# Reading an antibody interface with acylphosphatase, swap by swap

The target was acylphosphatase: MSKQIFTVRAHVIISGKVQDVYYRAKAREQALTLKLSGWIKNMPDGRVEGIFEGGREGVDKMIDWCRQGPARAVVTGLEIKWEEPLGDFSGFMISPTRA

The starting antibody Fv, numbered sequentially along each chain: VH: EVQLVQSGAEVKKPGSSVKVSCKASGGIFENYIFSWVRQAPGQGLEWMGGILLLLETTNYAQKFQGRVTITADESTSTAYMELSSLRSEDTAVYYCARRRITATKLNESWGQGTLVTVSS VL: NFMLTQPHSVSESPGKTVTISCTRSSGSITSNYMYWYQQRPGSAPTTVIYVTDKRASGVPDRFSGSIDSSSNSASLTISGLKTEDEADYYCQSRGDSPLSRVFGGGTKLTVL

The predicted pose of the binder on its target:
Amino acid sequence: MSKQIFTVRAHVIISGKVQDVYYRAKAREQALTLKLSGWIKNMPDGRVEGIFEGGREGVDKMIDWCRQGPARAVVTGLEIKWEEPLGDFSGFMISPTRA
Amino acid sequence: EVQLVQSGAEVKKPGSSVKVSCKASGGIFENYIFSWVRQAPGQGLEWMGGILLLLETTNYAQKFQGRVTITADESTSTAYMELSSLRSEDTAVYYCARRRITATKLNESWGQGTLVTVSS
Amino acid sequence: NFMLTQPHSVSESPGKTVTISCTRSSGSITSNYMYWYQQRPGSAPTTVIYVTDKRASGVPDRFSGSIDSSSNSASLTISGLKTEDEADYYCQSRGDSPLSRVFGGGTKLTVL
């Protein structure tokens, strides 16, 4: 018996007051609750970039969360690019903050 | 369409080190997972370690921990694997492979392999 | 940590169908995506199946991948076998630590 894995991947870029507001830490908590894999990082230009991979419903809920962000964030834009789910990541990773 | 070109074959003595290079063309170097995989004569594929510069992450298989070092040089688009304290059982073809982490479809390529022979 | 176990060899006649199994030792086969690689003598591996059941670019539709939760295994199925399919085949999944990859032991396919 074969079983298909129904997964999707969203690659997002999040704009606004989204750095230094616990965005990445809270995103990781949310992603793990939704059983998603991937990563999130601060961009040098002040935006946040991430990949969320997993079940369609979980990814959709994660995107909805990203539109709001944590209480201290002010999200002004969200770019979404749907990509081929590749299974490259174990769990959900946060990159170090860079200068 | 992207080529990974590895350094040439090497003959080494036990106890020495070898450093294999893997030069990539095309794409943004930090957006790829680079993996080092070896294959002893007549044997299967064995993962040694990998590097992803975007997330500043490097990891090694436990078997090679302490003997392997994986690095990358963005300015030359080159990944490196160095294996120290060589033994005869390290005789193998060493492959680099890279897989793009941001792609609309699978983007993976393998280098041609580098034969490392460890003999007395 | 887990292992992926494949038969050492399989053989079948041209035009027939062969299935190469890949059994996971611990944890669920559904936990990580399965990749399948083809390796011809003297050459580097090339991807034939990614994300368990998707064909890589240029791979004929007679190659397919699947999983079976009850046997905790993945399978590569090649129908309409051709002599050019004679190669070693490896399954591979992401391991438990960052960037890690776990390969099966490999299966030699002979087309007689």

All structures and binding outcomes described here were computed rather than measured.

## The CDR loops around the target's 86–90 stretch

The first mutant, VL T52D/G95K, was predicted to bind much more weakly than the starting design. VL T52 in CDR-L2 had made no lasting contact, while the backbone of VL G95 in CDR-L3 had hydrogen-bonded to target S90. The mutant could not be placed reliably on the target. Replacing a flexible glycine may have distorted CDR-L3, but either swap could have been responsible.

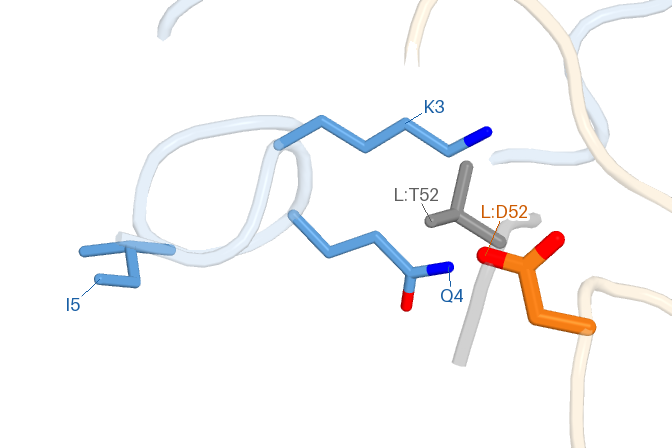
VL T52D near target K3, Q4 and I5, with the old side chain in gray, the new one in orange and target residues in blue. Only one of the repeated predictions is pictured each time, with dashes for its possible hydrogen bonds; the text counts only contacts that most of the models share.

With VL R94H alone, predicted affinity fell sharply. This CDR-L3 arginine had rested against target D88, and without it the binding arrangement was uncertain. Histidine is shorter and mostly uncharged, so it was probably a poor substitute beside an aspartate.

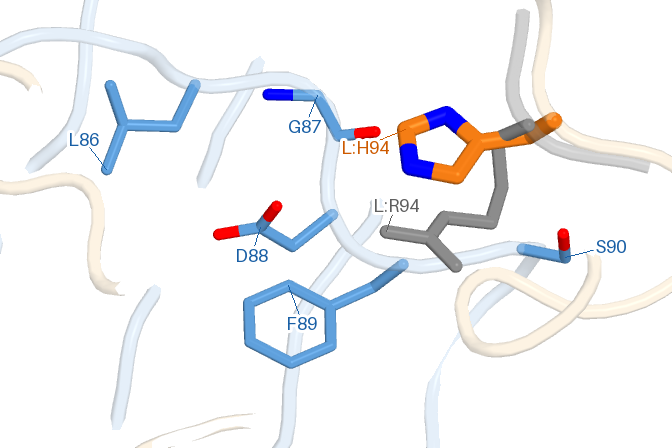
VL R94H, overlaid on the parent's pose, with target residues L86 through S90.

The pair VH L54D and VL R94K was computed to be unfavorable. Lysine kept the positive charge at VL 94, while aspartate replaced a CDR-H2 leucine that had lain against target W39 and K41. No dependable structure emerged. The loss was smaller than with VL R94H, hinting that charge helped at that position, though the cost could not be divided between the two swaps.

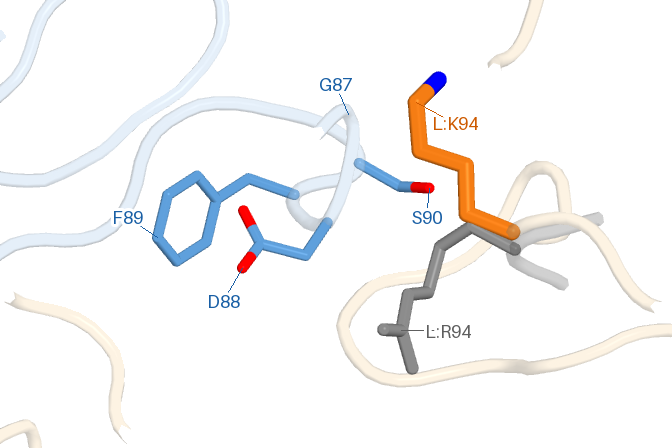
VL R94K beside target G87, D88, F89 and S90.

VL Y33G, in CDR-L1, was predicted to be strongly deleterious. The tyrosine had hydrogen-bonded to target T7 and covered target T7, L86 and G87. The mutant's position was unresolved, but glycine has no side chain to cover that surface and may also have loosened the loop.

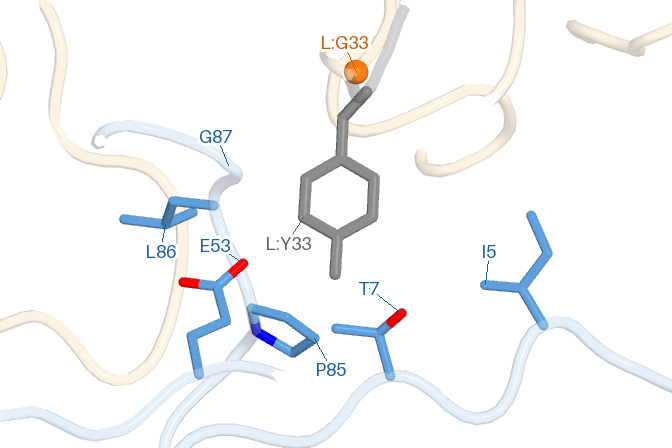
VL Y33G with target T7, P85, L86 and G87.

Combining VH L54D with VL Y35M lowered predicted affinity a great deal. VL Y35 in CDR-L1 had formed a hydrogen bond to the backbone of target L86, and methionine lacks the hydroxyl for it. Aspartate at VH 54 was also an unlikely partner for the ring of target W39. With no trustworthy model of the complex, both explanations remained inferences.

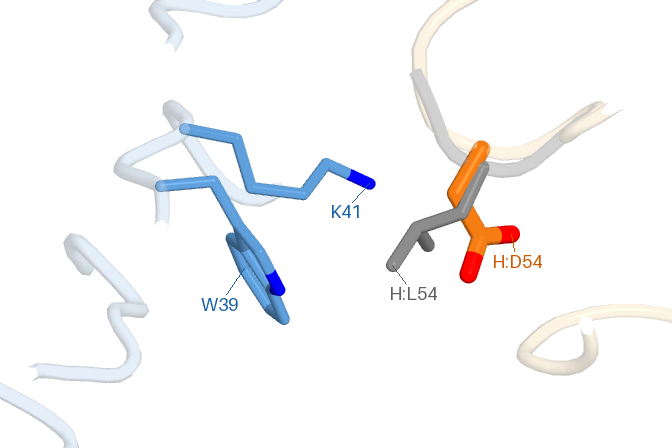
VH L54D, superimposed on the parent's pose, next to target W39 and K41.

The CDR-H3 mutant VH R99Y was predicted to bind far more weakly. The arginine had formed a salt bridge with target D88, which a neutral tyrosine cannot do, and the mutant had no well-defined placement. Together with VL R94H, this suggested that target D88 favored positive partners from both chains.

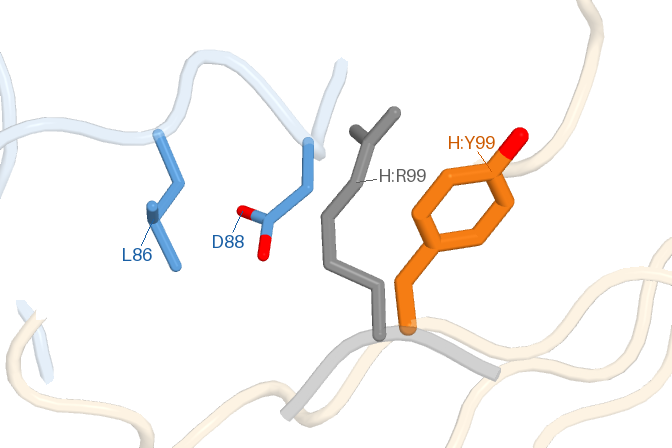
VH R99Y with target L86 and D88.

## The VL side of the interface

VL K54H, in CDR-L2, was predicted to be neutral. The lysine had leaned on target E84 and formed a salt bridge with it, whereas histidine only grazed that residue. This charge pair seemed dispensable, perhaps because surface salt bridges often gain little over contact with water. The starting design remained the parent sequence, the best so far and the base for the next mutant.

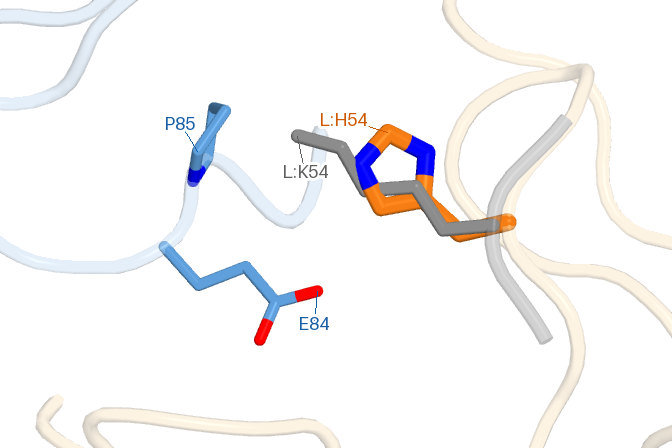
VL K54H alongside target E84 and P85.

VL Y50I/D53Y left predicted affinity about where it was. The framework residue VL Y50 had contacted target E84 and L86, and isoleucine held neither. In CDR-L2, VL D53 had only brushed target Q4, while tyrosine settled against target K3 and Q4. VH R99 also gained packing with target D88. Gains and losses may have cancelled, and this mutant was not carried forward.

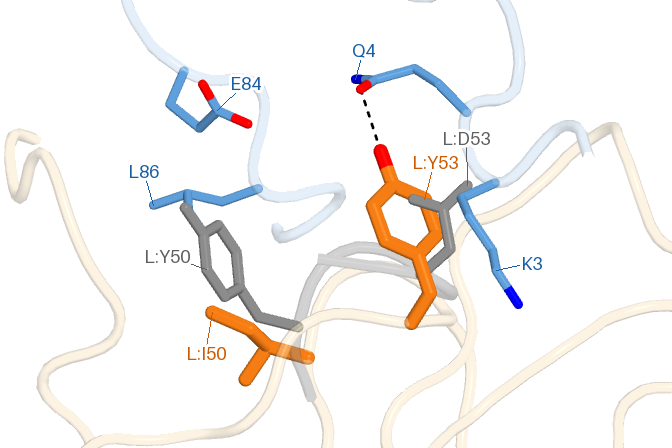
VL Y50I/D53Y with target K3, Q4, E84 and L86.

VL D53Y/P98T was predicted to bind much more tightly and became the parent sequence. VL Y53 lay against target Q4. In CDR-L3, where proline had made no stable contact, VL T98 met target F89 and hydrogen-bonded to the backbone of target S90. Threonine plausibly suited this spot by offering both a methyl group for the ring and a hydroxyl for the backbone.

The changes reached the other chain too: VH L52 and L55 picked up target F89, and VH E30 formed a salt bridge with target K41. Neither swap was tested alone, so the gain belonged to the pair.

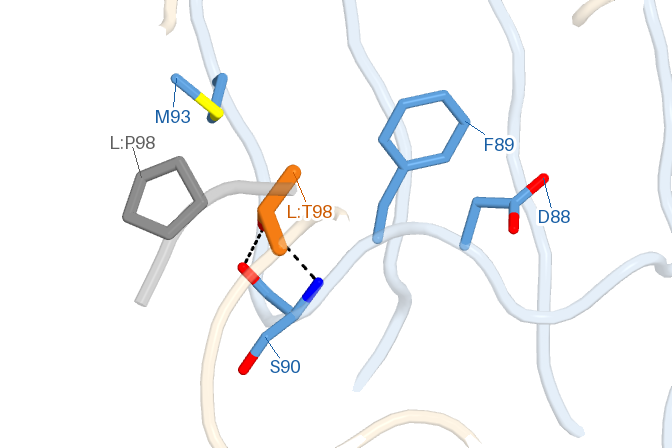
VL P98T near target D88, F89, S90 and M93.

On this parent, VL Y33F/K54R was computed to be highly unfavorable. VL Y33 had been touching target T7 and P85, and phenylalanine added target Q4, L86 and G87. Arginine preserved the salt bridge to target E84. However, the antibody shifted on the target: VH R99 lost its packing with target D88, and VL R94 and D96 lost contacts with target S90. Those more distant losses may explain why two conservative swaps cost so much.

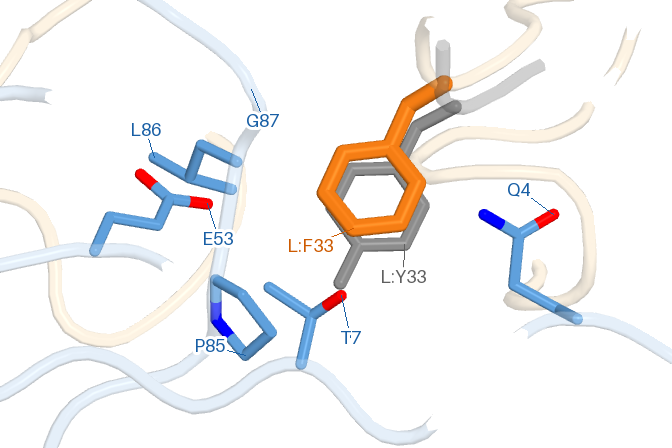
VL Y33F among target Q4, T7, P85, L86 and G87.

VH R99H together with VL Y50N caused a steep fall in predicted affinity. The swaps removed the arginine bridging to target D88 and the ring lying over target E84 and L86, and the complex could not be modelled with confidence. The result fit the earlier sensitivity of VH 99, although the small, polar asparagine may have contributed.

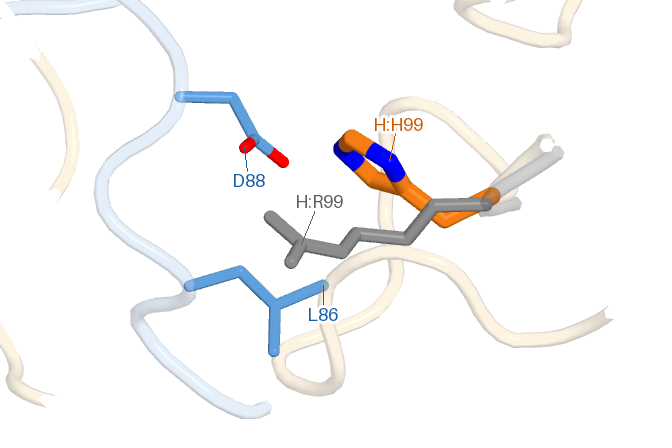
VH R99H, placed on the parent's pose, with target L86 and D88.

## The VH loops and the target's strands

With VH N31Y in CDR-H1, predicted affinity rose, and the swap joined the parent sequence. Asparagine had made no consistent contact, whereas tyrosine rested on target E49 and hydrogen-bonded to it. Its greater length probably let it reach this strand residue, with the ring supplying surface and the hydroxyl a partner for the carboxylate. VH T102 also gained contact with target W39.

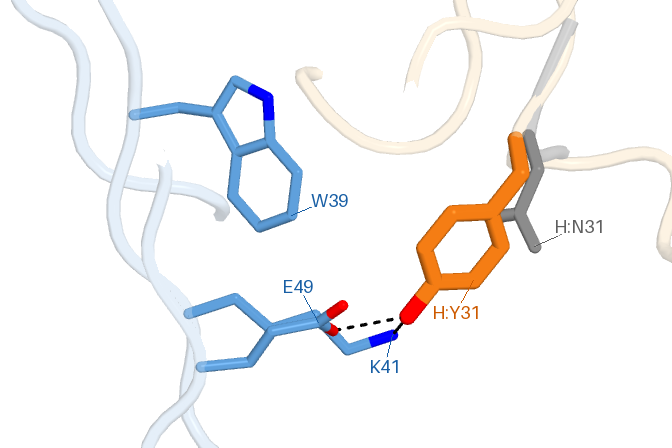
VH N31Y with target W39, K41 and E49.

Next door, VH E30G was predicted to be deleterious. The glutamate had formed salt bridges with target K41 and R98, and glycine kept neither. A bridge between the framework residue VH E74 and target R98 disappeared as well. This basic patch appeared to reward acidic partners.

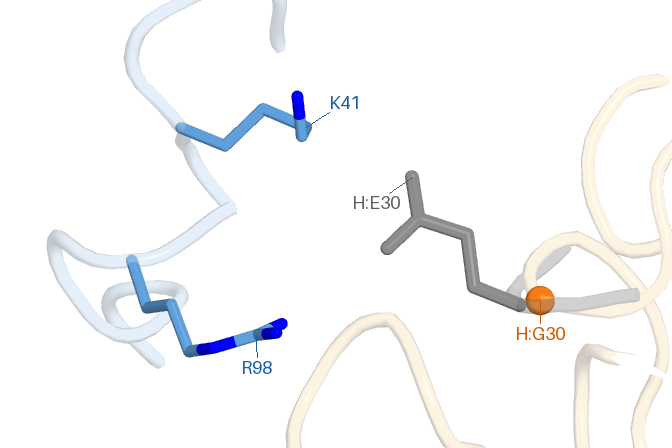
VH E30G beside target K41 and R98.

The mutant carrying VH I101Y and VL N32S was predicted to bind much more weakly. In CDR-H3, tyrosine retained the backbone hydrogen bond to target R9 and the contact with target F89, but traded target W39 for I51. VH E30 lost its salt bridges, and VH Y31 its packing with target E49. VL 32 had no persistent contact in either form. A bulky ring disturbing the nearby VH contacts was a plausible cause, though the two swaps were not separated.

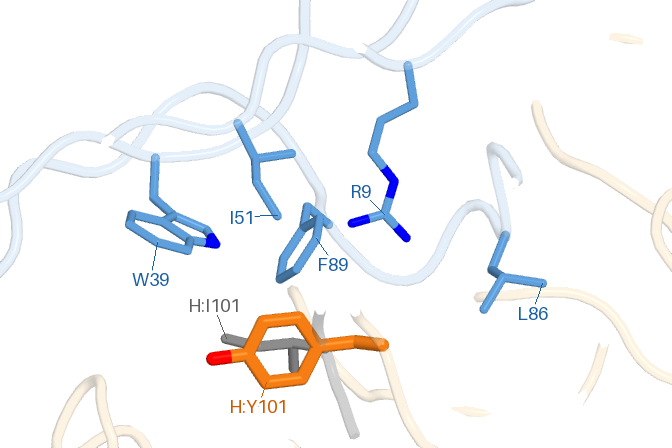
VH I101Y among target R9, W39, I51, L86 and F89.

## CDR-L1 and the loops across from it

VH T102P with VL Y33F was computed to be strongly unfavorable. In CDR-H3, threonine had touched target H11, W39 and I51, and proline kept only H11. VL Y33 touched just target P85 in this parent, and phenylalanine extended that to target Q4, T7, L86 and G87. New hydrogen bonds linked VH T104 and VL Y50 to target E84, and VL T30 to target Q4. Lost packing on the strands, or proline's constraint on the loop, may have outweighed these additions.

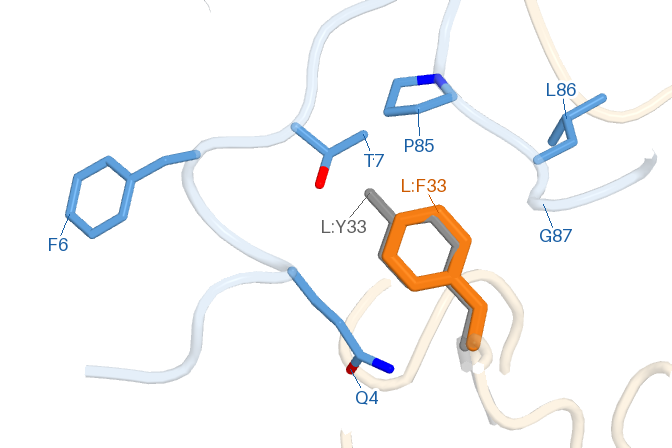
VL Y33F near target Q4, F6, T7 and P85 through G87.

VH T57S with VL Y33F was predicted to bind more tightly, and both swaps entered the parent sequence. VH T57 in CDR-H2 had only skimmed target M93, and serine made no lasting contact. VL F33 again spread from target P85 onto Q4, T7, L86 and G87. The backbone of VL T30 gained a hydrogen bond to target Q4, while a backbone bond between VL L99 and target D88 was lost.

Dropping the hydroxyl may have let the ring sit more snugly. Yet phenylalanine had touched the same residues in two mutants with much lower predicted affinity, so its contacts alone did not explain the gain. The accompanying swap seemed to matter.

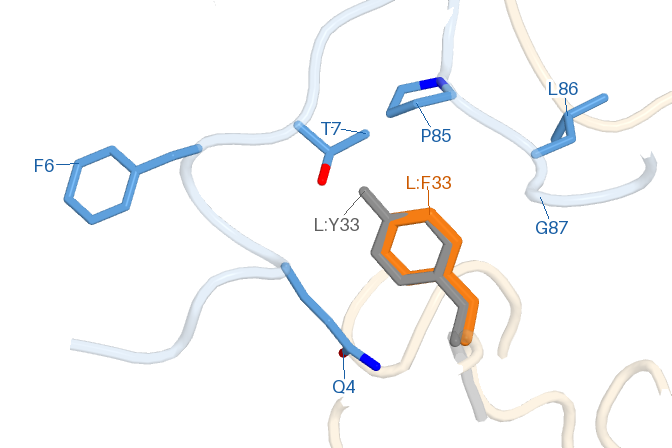
VL Y33F shown with target Q4, F6, T7, P85, L86 and G87.

Pairing VH L55I with VL N32Y made predicted affinity fall. The CDR-H2 leucine had contacted target W39, F89, M93 and S95, and isoleucine lost S95. VL 32 kept its backbone hydrogen bond to target Q4, while the bond from VL T30 moved to the backbone of that same residue. Isoleucine branches closer to the main chain and may have fitted less well, but these small changes did not settle the cause.

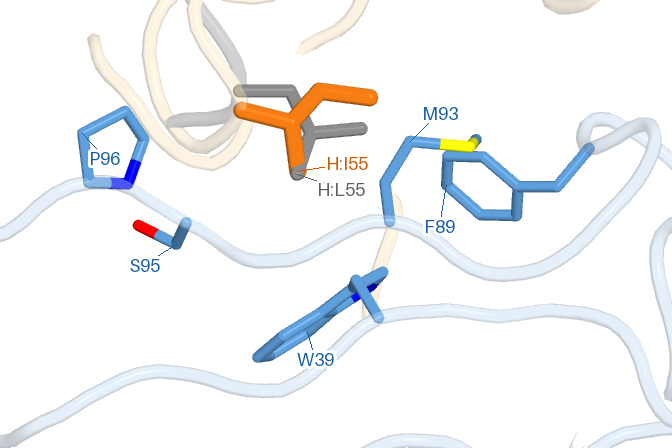
VH L55I with target W39, F89, M93, S95 and P96.

VL F33Y/T98N was predicted to be highly deleterious. The restored tyrosine hydrogen-bonded to target T7 and stayed against target P85, L86 and G87, but gave up packing with target Q4 and T7. Asparagine at VL 98 lost threonine's contact with target F89 and its bond to the target S90 backbone, and scarcely reached target M93. Hydrogen bonds from VH Y31 to target K41, and from VL T30 and N32 to target Q4, also vanished. Both swaps added polarity where nonpolar packing seemed useful, and either could have driven the loss.

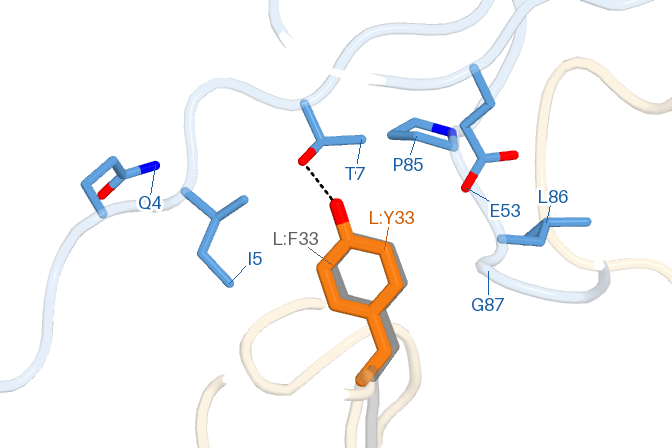
VL F33Y beside target Q4, T7, P85, L86 and G87.

## The interface as a whole

The best design in the series carried VH N31Y/T57S and VL Y33F/D53Y/P98T, and was predicted to bind much more tightly than the starting design.

Its sequence: VH: EVQLVQSGAEVKKPGSSVKVSCKASGGIFEYYIFSWVRQAPGQGLEWMGGILLLLESTNYAQKFQGRVTITADESTSTAYMELSSLRSEDTAVYYCARRRITATKLNESWGQGTLVTVSS VL: NFMLTQPHSVSESPGKTVTISCTRSSGSITSNFMYWYQQRPGSAPTTVIYVTYKRASGVPDRFSGSIDSSSNSASLTISGLKTEDEADYYCQSRGDSTLSRVFGGGTKLTVL

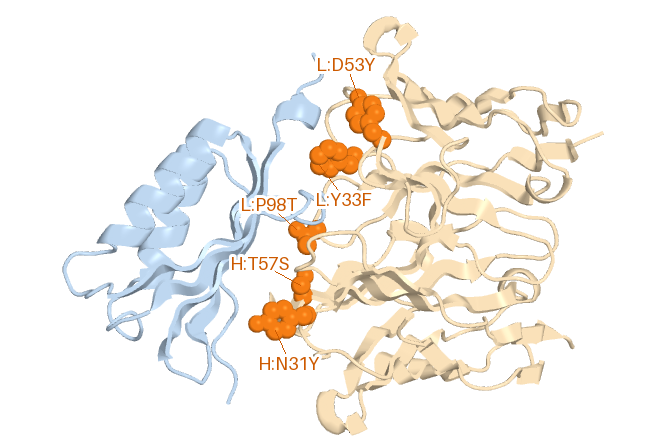
The whole final complex, with the target in pale blue, the binder in pale orange and side chains that differ from the start as orange spheres.

Along the target's 84–90 loop, the predictions favored arginines at VH 99 and VL 94 beside target D88, and an aromatic ring at VL 33 over target P85 through G87. That ring was phenylalanine in the best design, though it came out ahead only alongside VH T57S. Threonine at VL 98, against target F89 and S90, was favored together with tyrosine at VL 53. VL 54 was more forgiving and accepted histidine.

On the target's strands, the predictions favored tyrosine at VH 31 to reach target E49, and an acidic residue at VH 30 for target K41 and the nearby loop residue R98. Around target W39, they favored keeping leucines at VH 54 and 55, isoleucine at VH 101 and threonine at VH 102, although that evidence came entirely from paired swaps.

The clearest things to avoid, by these predictions, were replacing either arginine near target D88 with an uncharged residue and cutting VL 33 or VH 30 down to glycine. Paired swaps also cautioned against aspartate at VH 54, a large ring at VH 101, proline at VH 102 and asparagine at VL 98. Extra contacts at one position were no guarantee of higher predicted affinity when packing elsewhere was lost.